Side-chain changes in a minibinder for a dTTP/UTP pyrophosphatase

The target is the dTTP/UTP pyrophosphatase of Dictyoglomus turgidum: MRKEIILASNSPRRIYLLGQIGIDFKVVSPNVEEEGNSERRSPVDIVKSNALKKVQKVAEEYRNAIIIGADTVVVLDGEIIGKPKDERDAIRILKRLRDRYHFVFSGVAVMETPEEKVLTSVVRSKVKMRDYSDEEIERYVATGEPMDKAGAYGIQGKGALLVEKIEGDYYNIVGLPLVRLNSLLNRFGYSLL

The starting binder, which is the first baseline, has 63 residues: MRVWKRLGRWWVSYSVQVGEDLWEMITLPVYDEELAKKAKKAVKEKDYKRAYELFLIVLKENQ

In silico complex, binder last:
């Protein structure tokens, strides 16, 4: 008897990524407070804690399931870069990232109920931003695309035009490292392929 | 290693960096409150060998 698969996420990007694989899954909002930007917690600790909170919350109501949760942060010079507060802040963030490398960390957690064992991976990818102009920044910010994204950009959509190259897992940068997710699922006897 | 209580349930987590860009961890429920408290104390005191030994007991009980 196979357990249902639940994605504990509100993220349209994560829903889309998992949906592209073509497996059946249910989306359930975890409704947890995201822990963002503690100056004393590492990016690894933050994304693992947030991903874990999401699966644990959903597990309270789904007692025969495989539950997937995730969290993603953008890091420049050791500092976590959150979502922009407004358009001016989005411009400031994109100027800080310009012509530089930064890291993206995603944590992905898989929990099986009723056993409640949780396996989590944290993956780091590296992103180089183009030496884009002030005018390009202003046009990008005007699209509204940056406003709900850590680091004020998304690598999908129009933000793809701001990225010169990546090193590591593209899907990790989007927010759901699919190869690592499949590896975790395999350890519970499931496979995406 | 981390030990904490959330909504009446104790949890223990053990993590390791397995590559330059990859960290892995396991999180398990702890149903024995005294075991959980001992593990939390070991972590607080930075007695990492004892903390790991207590983690292995939790792992066995979750078989």
């Amino acid at each position: 008897m196979r357990k249902e698969i639940i994605l504990a996420s509100n993220s349209p990007r994560r829903i889309y990524l998992l949906g592209q694989i073509g497996i059946d899954f249910k989306v359930v909002s975890p409704n947890v407070e995201e822990e963002g930007n503690s100056e004393r917690r590492s990016p690894v600790d933050i994304v693992k804690s947030n991903a874990l909170k999401k699966v644990q919350k959903v597990a309270e109501e789904y007692r025969n399931a495989i539950i997937i949760g995730a969290d993603t942060v953008v890091v420049l010079d050791g500092e976590i870069i959150g979502k922009p507060k407004d358009e001016r802040d989005a411009i400031r963030i994109l100027k800080r990232l310009r012509d530089r490398y930064h890291f993206v960390f995603s944590g992905v957690a898989v929990m099986e109920t009723p056993e409640e064992k949780v396996l989590t991976s944290v993956v780091r990818s590296k992103v180089k931003m183009r030496d884009y102009s002030d005018e390009e920044i202003e046009r990008y910010v005007a699209t509204g695309e940056p406003m709900d994204k850590a680091g004020a950009y998304g690598i999908q959509g129009k933000g793809a035009l701001l990225v010169e190259k990546i090193e590591g897992d593209y899907y990790n940068i989007v927010g759901l490292p699919l190869v690592r997710l499949n590896s975790l699922l395999n350890r519970f006897g499931y496979s995406l392929l | 290693m981390r030990v904490w209580k959330r909504l009446g349930r104790w949890w223990v987590s053990y993590s390791v960096q397995v590559g330059e860009d990859l960290w892995e961890m396991i999180t398990l429920p702890v149903y024995d409150e005294e075991l959980a408290k001992k593990a939390k104390k070991a972590v607080k005191e930075k007695d990492y060998k004892r903390a790991y030994e207590l983690f292995l007991i939790v792992l066995k009980e979750n078989q």

All structures and outcomes here are computed rather than measured, and real binding may differ.

The first step is Leu28→Pro, in the binder's third strand, and predicted affinity falls sharply. Leu28 rests against the target's Lys117, whereas the variant cannot be placed on the target with confidence. Proline has no amide hydrogen and restricts the backbone, so it probably distorts the strand that pairs with the target's own. The baseline stays.

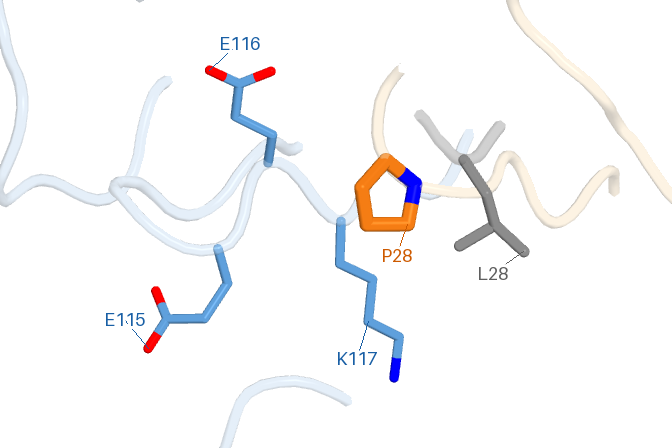
Leu28→Pro near the target's Glu115, Glu116 and Lys117, with the old side chain gray, the new one orange and target residues blue. Dashes in these pictures mark polar contacts in a single prediction; the text counts only contacts that most of the models share.

Following Leu7→Gly in a loop and Leu59→Lys in the second helix, modelled binding is greatly reduced. Leu7 only grazes the target's Glu60, and Gly7, Leu59 and Lys59 make no lasting contact, so the interface explains little. A floppier loop or a less stable fold may be responsible. Neither mutation is kept.

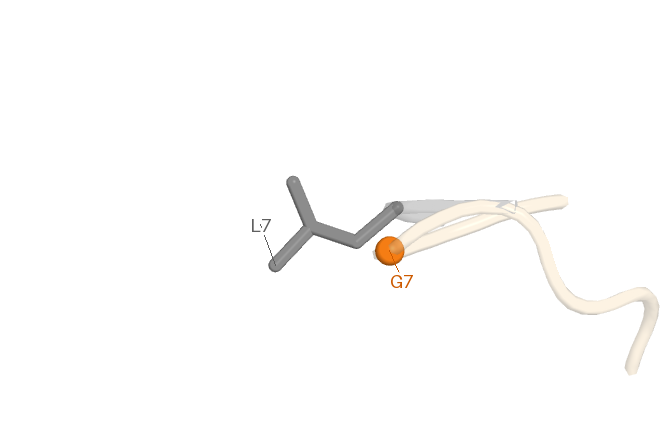
Leu7→Gly, with the old binder laid onto the new pose and no target residue close enough to draw.

For Ser13→Asp, in the second strand, expected binding is on par with the baseline's. Ser13 has no regular partner, while Asp13 forms a salt bridge with the target's Lys48. The binder's Arg2 also comes near that lysine, and the repulsion may cancel the gain. Serine remains.

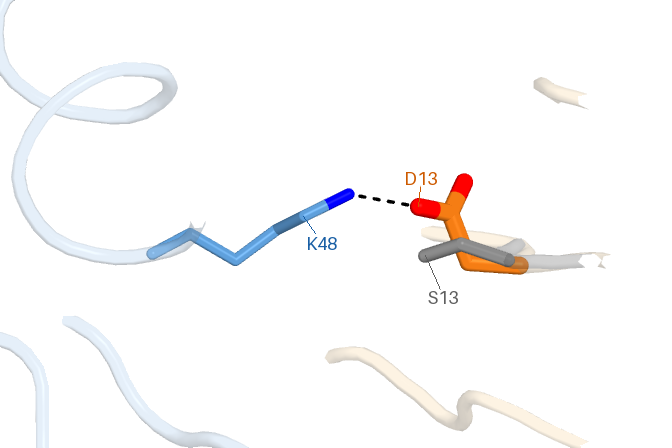
Ser13→Asp beside the target's Lys48.

Leu22→Glu with Leu28→Gln, both in the third strand, leaves a much weaker binder in the prediction. Glu22 replaces packing on the target's Arg180 with a salt bridge, and Gln28 still lies against Lys117, but the binder's Glu20 loses its salt bridge to the target's Arg124. Arginine and lysine have long hydrocarbon stems, which leucine may cover better than polar residues do. The pair is dropped.

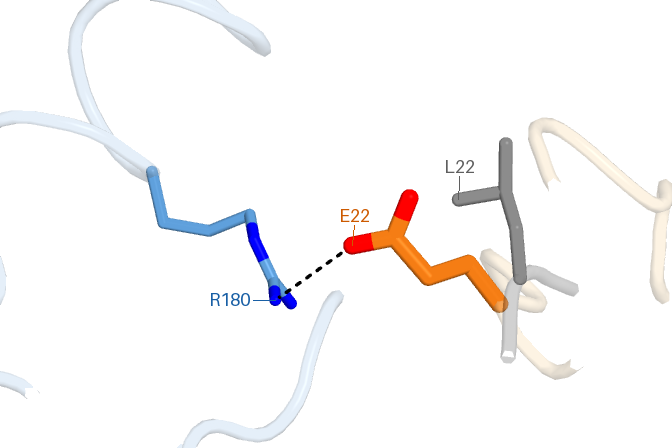
Leu22→Glu beside the target's Arg180, with the old binder laid onto the new pose.

Owing to Trp23→Tyr and Pro29→Lys, also in the third strand, the modelled complex weakens greatly. Trp23 spans the target's Val44, Phe105, Val122 and Arg124, and Pro29 sits against Glu116. The variant has no reliable binding position. A smaller, more polar ring may cover the largely nonpolar patch poorly, though losing the rigid proline could also matter. Both are rejected.

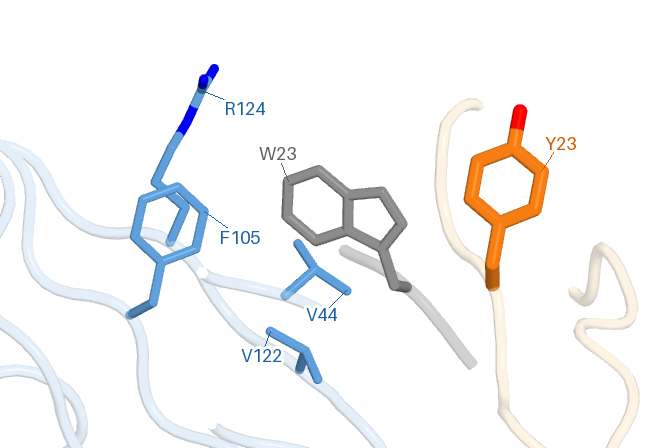
Trp23→Tyr with the target's Val44, Phe105, Val122 and Arg124, the variant laid onto the earlier design's pose.

Trp4→Tyr, in the first strand, yields a binder predicted to grip more firmly than the baseline. Trp4 packs against the target's Leu52, while Tyr4 just brushes Leu52 and Gln56. Lighter contact does not itself explain the gain, although a smaller ring may let the binder settle better against this helix. This variant becomes the baseline.

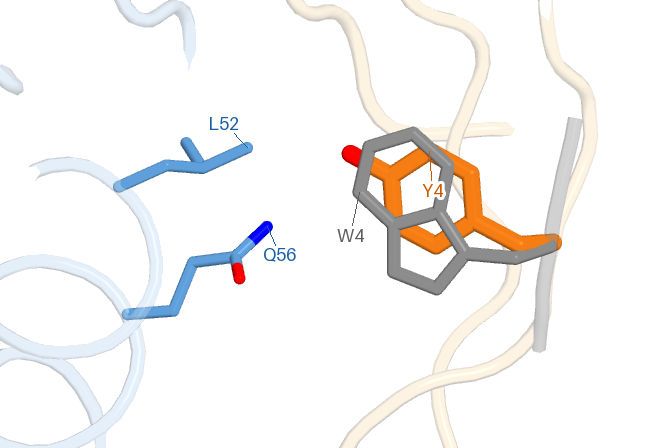
Trp4→Tyr near the target's Leu52 and Gln56.

For Trp11→Phe in the second strand with Trp23→Phe in the third, predicted affinity falls steeply. Position 11 keeps the target's Glu116 but lets go of Gln56 and Met111, while the binder's Tyr4 gains a hydrogen bond to Gln56. Phe23 retains its packing on the target's Val44 and Val122 and its backbone bond to the latter, but no longer packs on Phe105 or Arg124. The smaller ring seems unable to span this patch, though the two mutations share the result. The baseline is unchanged.

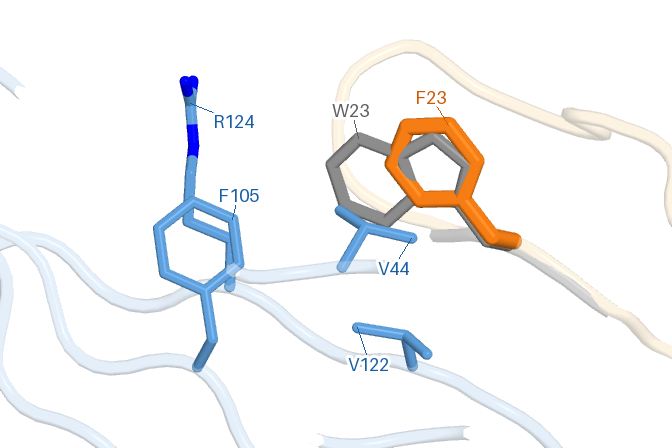
Trp23→Phe with the target's Val44, Phe105, Val122 and Arg124.

Following Arg6→Lys in the first strand and Arg9→Phe in the second, computed binding is much reduced. Arg6 lies against the target's Lys53 and hydrogen-bonds to Gln56, whereas Lys6 merely brings a like charge near Lys53. Phe9 touches the target's Glu116 but cannot replace the arginine's salt bridge to it. With favorable polar contacts lost at both sites, the pair is set aside.

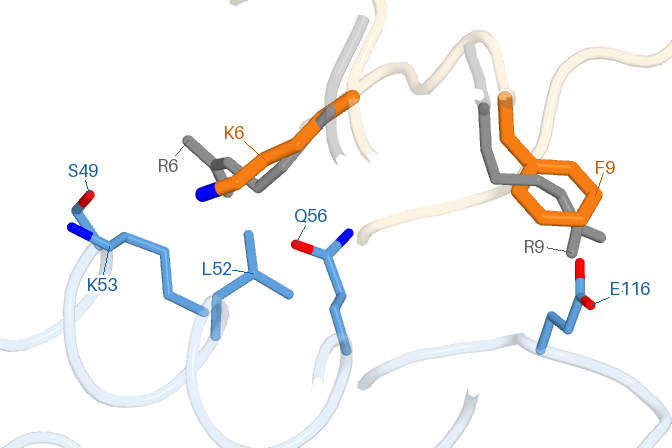
Arg6→Lys and Arg9→Phe with the target's Lys53, Gln56 and Glu116.

For Arg9→Phe alone, expected binding is weaker than the baseline's. The salt bridge to the target's Glu116 disappears, and the ring finds no stable partner. This suggests that position 9 needs its charge and, since the loss is smaller than in the previous step, that Lys6 carries a cost of its own. Arg9 stays.

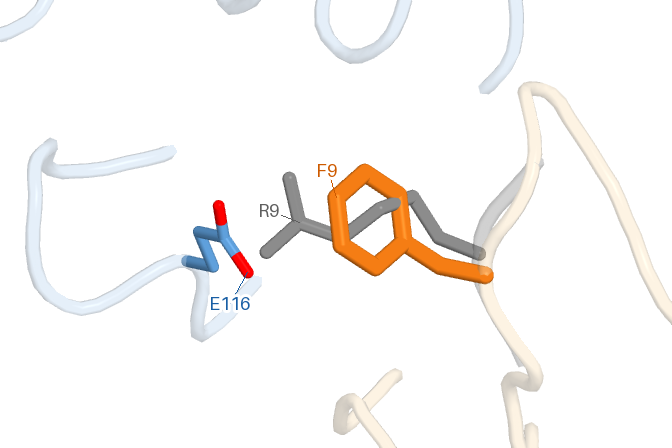
Arg9→Phe near the target's Glu116.

Tyr31→Phe, in a loop, leaves a binder predicted to be about equally good. Tyr31 skims the target's Pro114, Glu115 and Glu116, and Phe31 makes no sustained contact. The hydroxyl at this edge of the interface appears to add little, and the baseline stands.

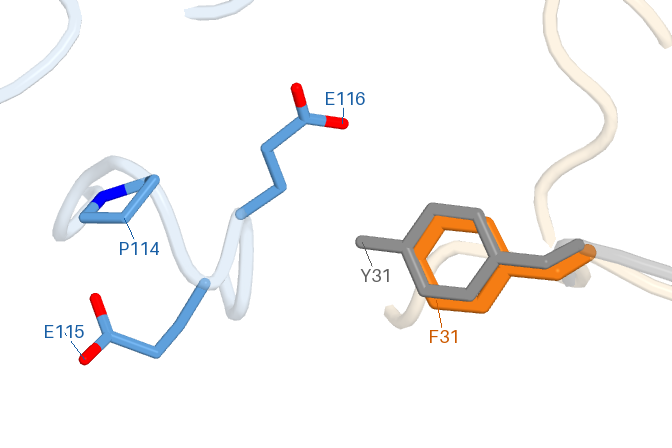
Tyr31→Phe near the target's Pro114, Glu115 and Glu116.

Owing to Met25→His, in the third strand, the modelled complex weakens. Both residues pack on the target's Lys48 and Thr120 and keep the backbone bond to Thr120, and the variant even gains contacts elsewhere. The contacts therefore do not account for the loss, but flexible, nonpolar methionine may fit this space better than a rigid polar ring. Met25 is retained.

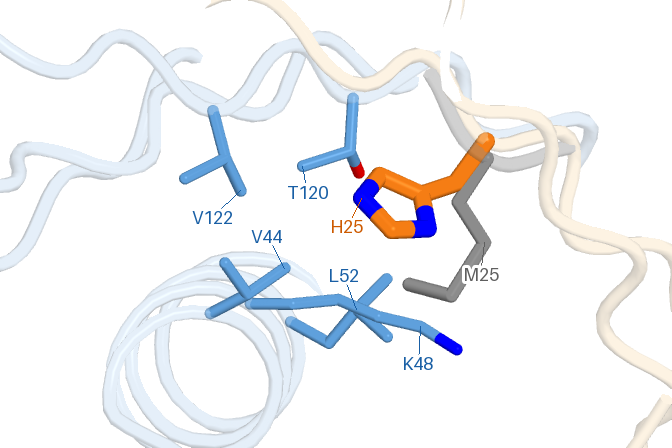
Met25→His among the target's Val44, Lys48, Leu52, Thr120 and Val122.

Trp11→Phe with Ser13→Asp, both in the second strand, yields a binder expected to hold the target more firmly. Phe11 again keeps only the target's Glu116, and Asp13, like the serine in this baseline, just grazes Leu52. The changes nearby are more telling: the binder's Tyr4 hydrogen-bonds to the target's Gln56, and Arg6 leaves Lys53, trades its hydrogen bond to Gln56 for packing, and forms a salt bridge with Glu60.

The same rearrangement appears in the earlier Phe11 variant, so the smaller ring may make room for it, which would point to Phe23 as that variant's liability. Neither mutation is tested alone on this baseline, however, and both pass into the new one.

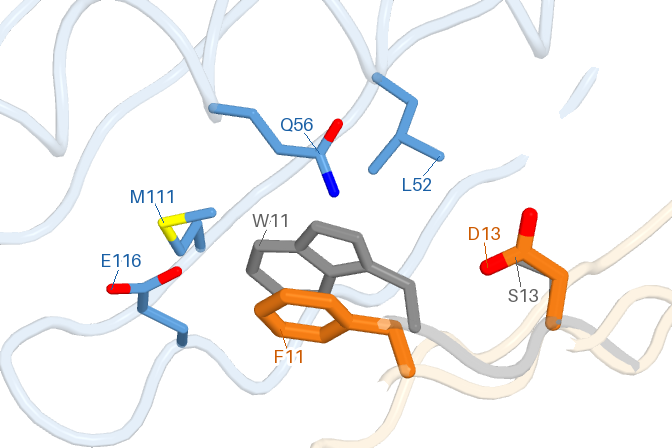
Trp11→Phe and Ser13→Asp with the target's Leu52, Gln56, Met111 and Glu116.

For Leu22→Ala with Ile26→Asn, in the third strand, predicted affinity drops far below the baseline's. Ala22 hardly reaches the target's Arg180, on which leucine packs. Asn26 keeps the isoleucine's contact with the target's Leu119 and adds a hydrogen bond to the Thr120 backbone, but the binder's Tyr4 and Arg6 lose their hold on Gln56 and Glu60. New polar bonds apparently do not repay these losses and the thinner nonpolar cover. Neither mutation is adopted.

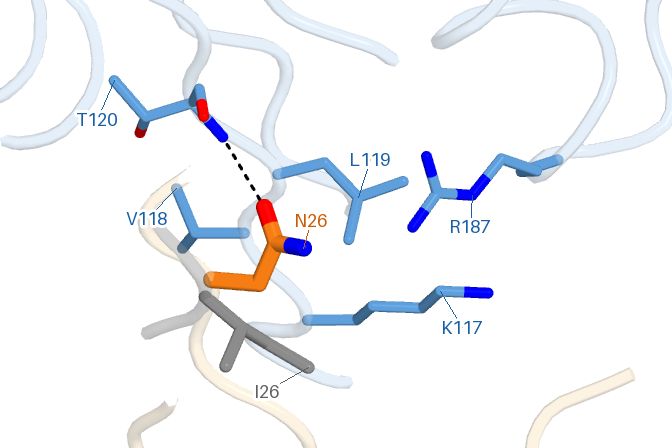
Ile26→Asn near the target's Lys117, Val118, Leu119 and Thr120.

Following Arg6→Val in the first strand and Leu7→Met in the adjoining loop, modelled binding is reduced. Short, uncharged Val6 gives up the salt bridge to the target's Glu60 and only brushes Gln56, while Met7 touches Glu60 more lightly than leucine does. Either could loosen the hold on this helix, and the baseline is kept.

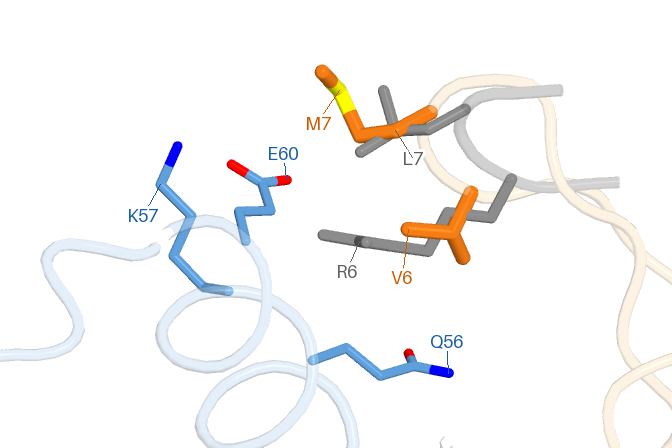
Arg6→Val and Leu7→Met beside the target's Gln56, Lys57 and Glu60.

For Arg9→Lys, in the second strand, expected binding roughly matches the baseline's. Both side chains form a salt bridge with the target's Glu116 while lying near the like charge of Arg63. Set beside the phenylalanine result, this implies that positive charge matters more here than the group carrying it. Arginine remains.

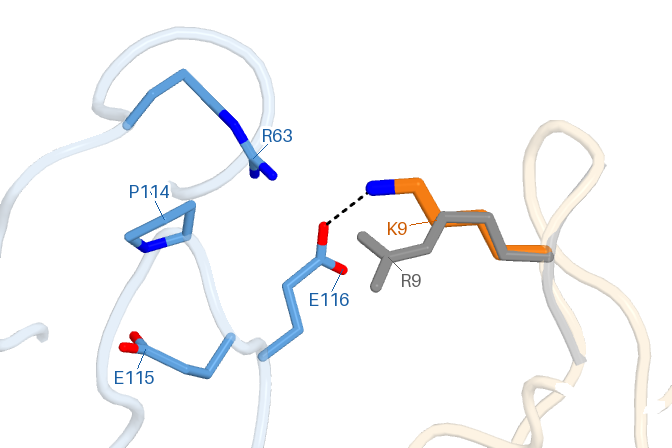
Arg9→Lys with the target's Arg63 and Glu116.

Glu24→Tyr with Leu28→Phe, in the third strand, leaves a far weaker binder by prediction. Tyr24 packs on the target's Ser121 and Leu184, but has only a hydrogen bond to Arg180 where glutamate has a salt bridge. Phe28 still meets the target's Lys117. Elsewhere the binder's Arg6 swings from Glu60 back toward Lys53, so lost charge pairing plausibly outweighs the added packing. Both mutations are discarded.

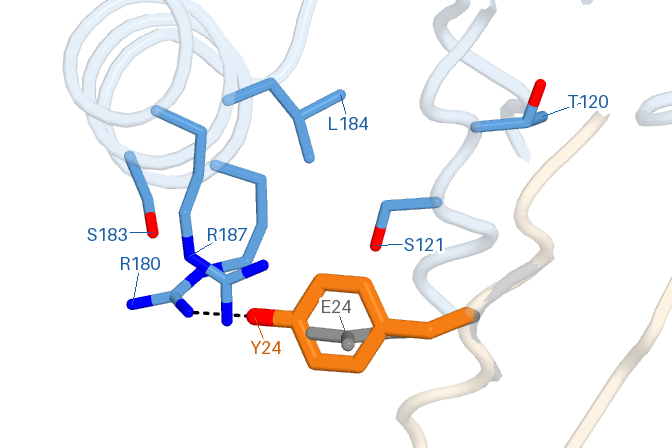
Glu24→Tyr near the target's Ser121, Arg180, Leu184 and Arg187.

Owing to Ser15→Pro, in the second strand, the modelled complex weakens severely. Ser15 hydrogen-bonds to the target's Lys48, and the variant finds no dependable placement. Proline removes the hydroxyl and probably disrupts the binder's sheet as well. The baseline holds.

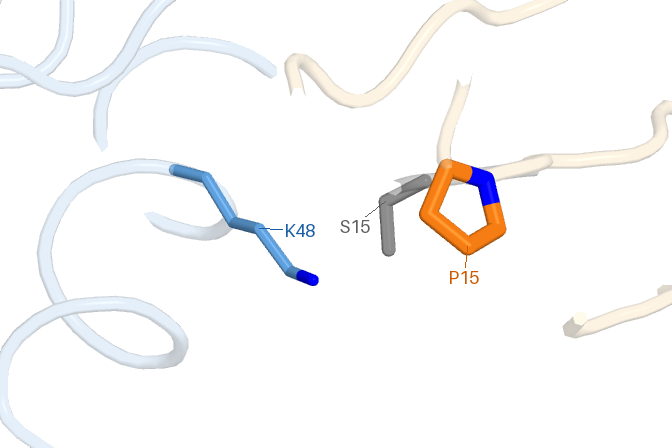
Ser15→Pro near the target's Lys48, the variant laid onto the earlier design's pose.

The best design overall carries Trp4→Tyr, Trp11→Phe and Ser13→Asp, and is predicted to bind far better than the start, through a confidently modelled interface: MRVYKRLGRWFVDYSVQVGEDLWEMITLPVYDEELAKKAKKAVKEKDYKRAYELFLIVLKENQ

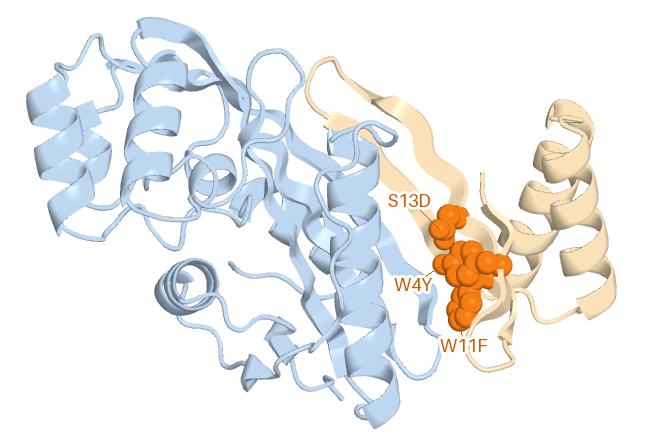
The whole final complex, with the target pale blue, the binder pale orange and side chains that differ from the start as orange spheres.

The predictions favor a binder whose third strand pairs with the target's strand, with backbone bonds from binder positions 21, 23, 25 and 27 to the target's Arg124, Val122, Thr120 and Val118. Along it they favor tryptophan at 23, methionine at 25 and aliphatic side chains at 22, 26 and 28, though only position 25 and the proline at 28 are tested singly. Acidic residues at 20, 21 and 24 answer the target's Arg124 and Arg180.

On the binder's other strands, the favored arrangement has Tyr4 bonding to the target's Gln56, Arg6 reaching Glu60, a positive residue at 9 for Glu116, and Ser15 meeting Lys48, with Phe11 and Asp13 accepted together. The predictions disfavor proline in place of Ser15 or Leu28, variants with a smaller ring at 23, and giving up established packing or charge pairs for an isolated new contact.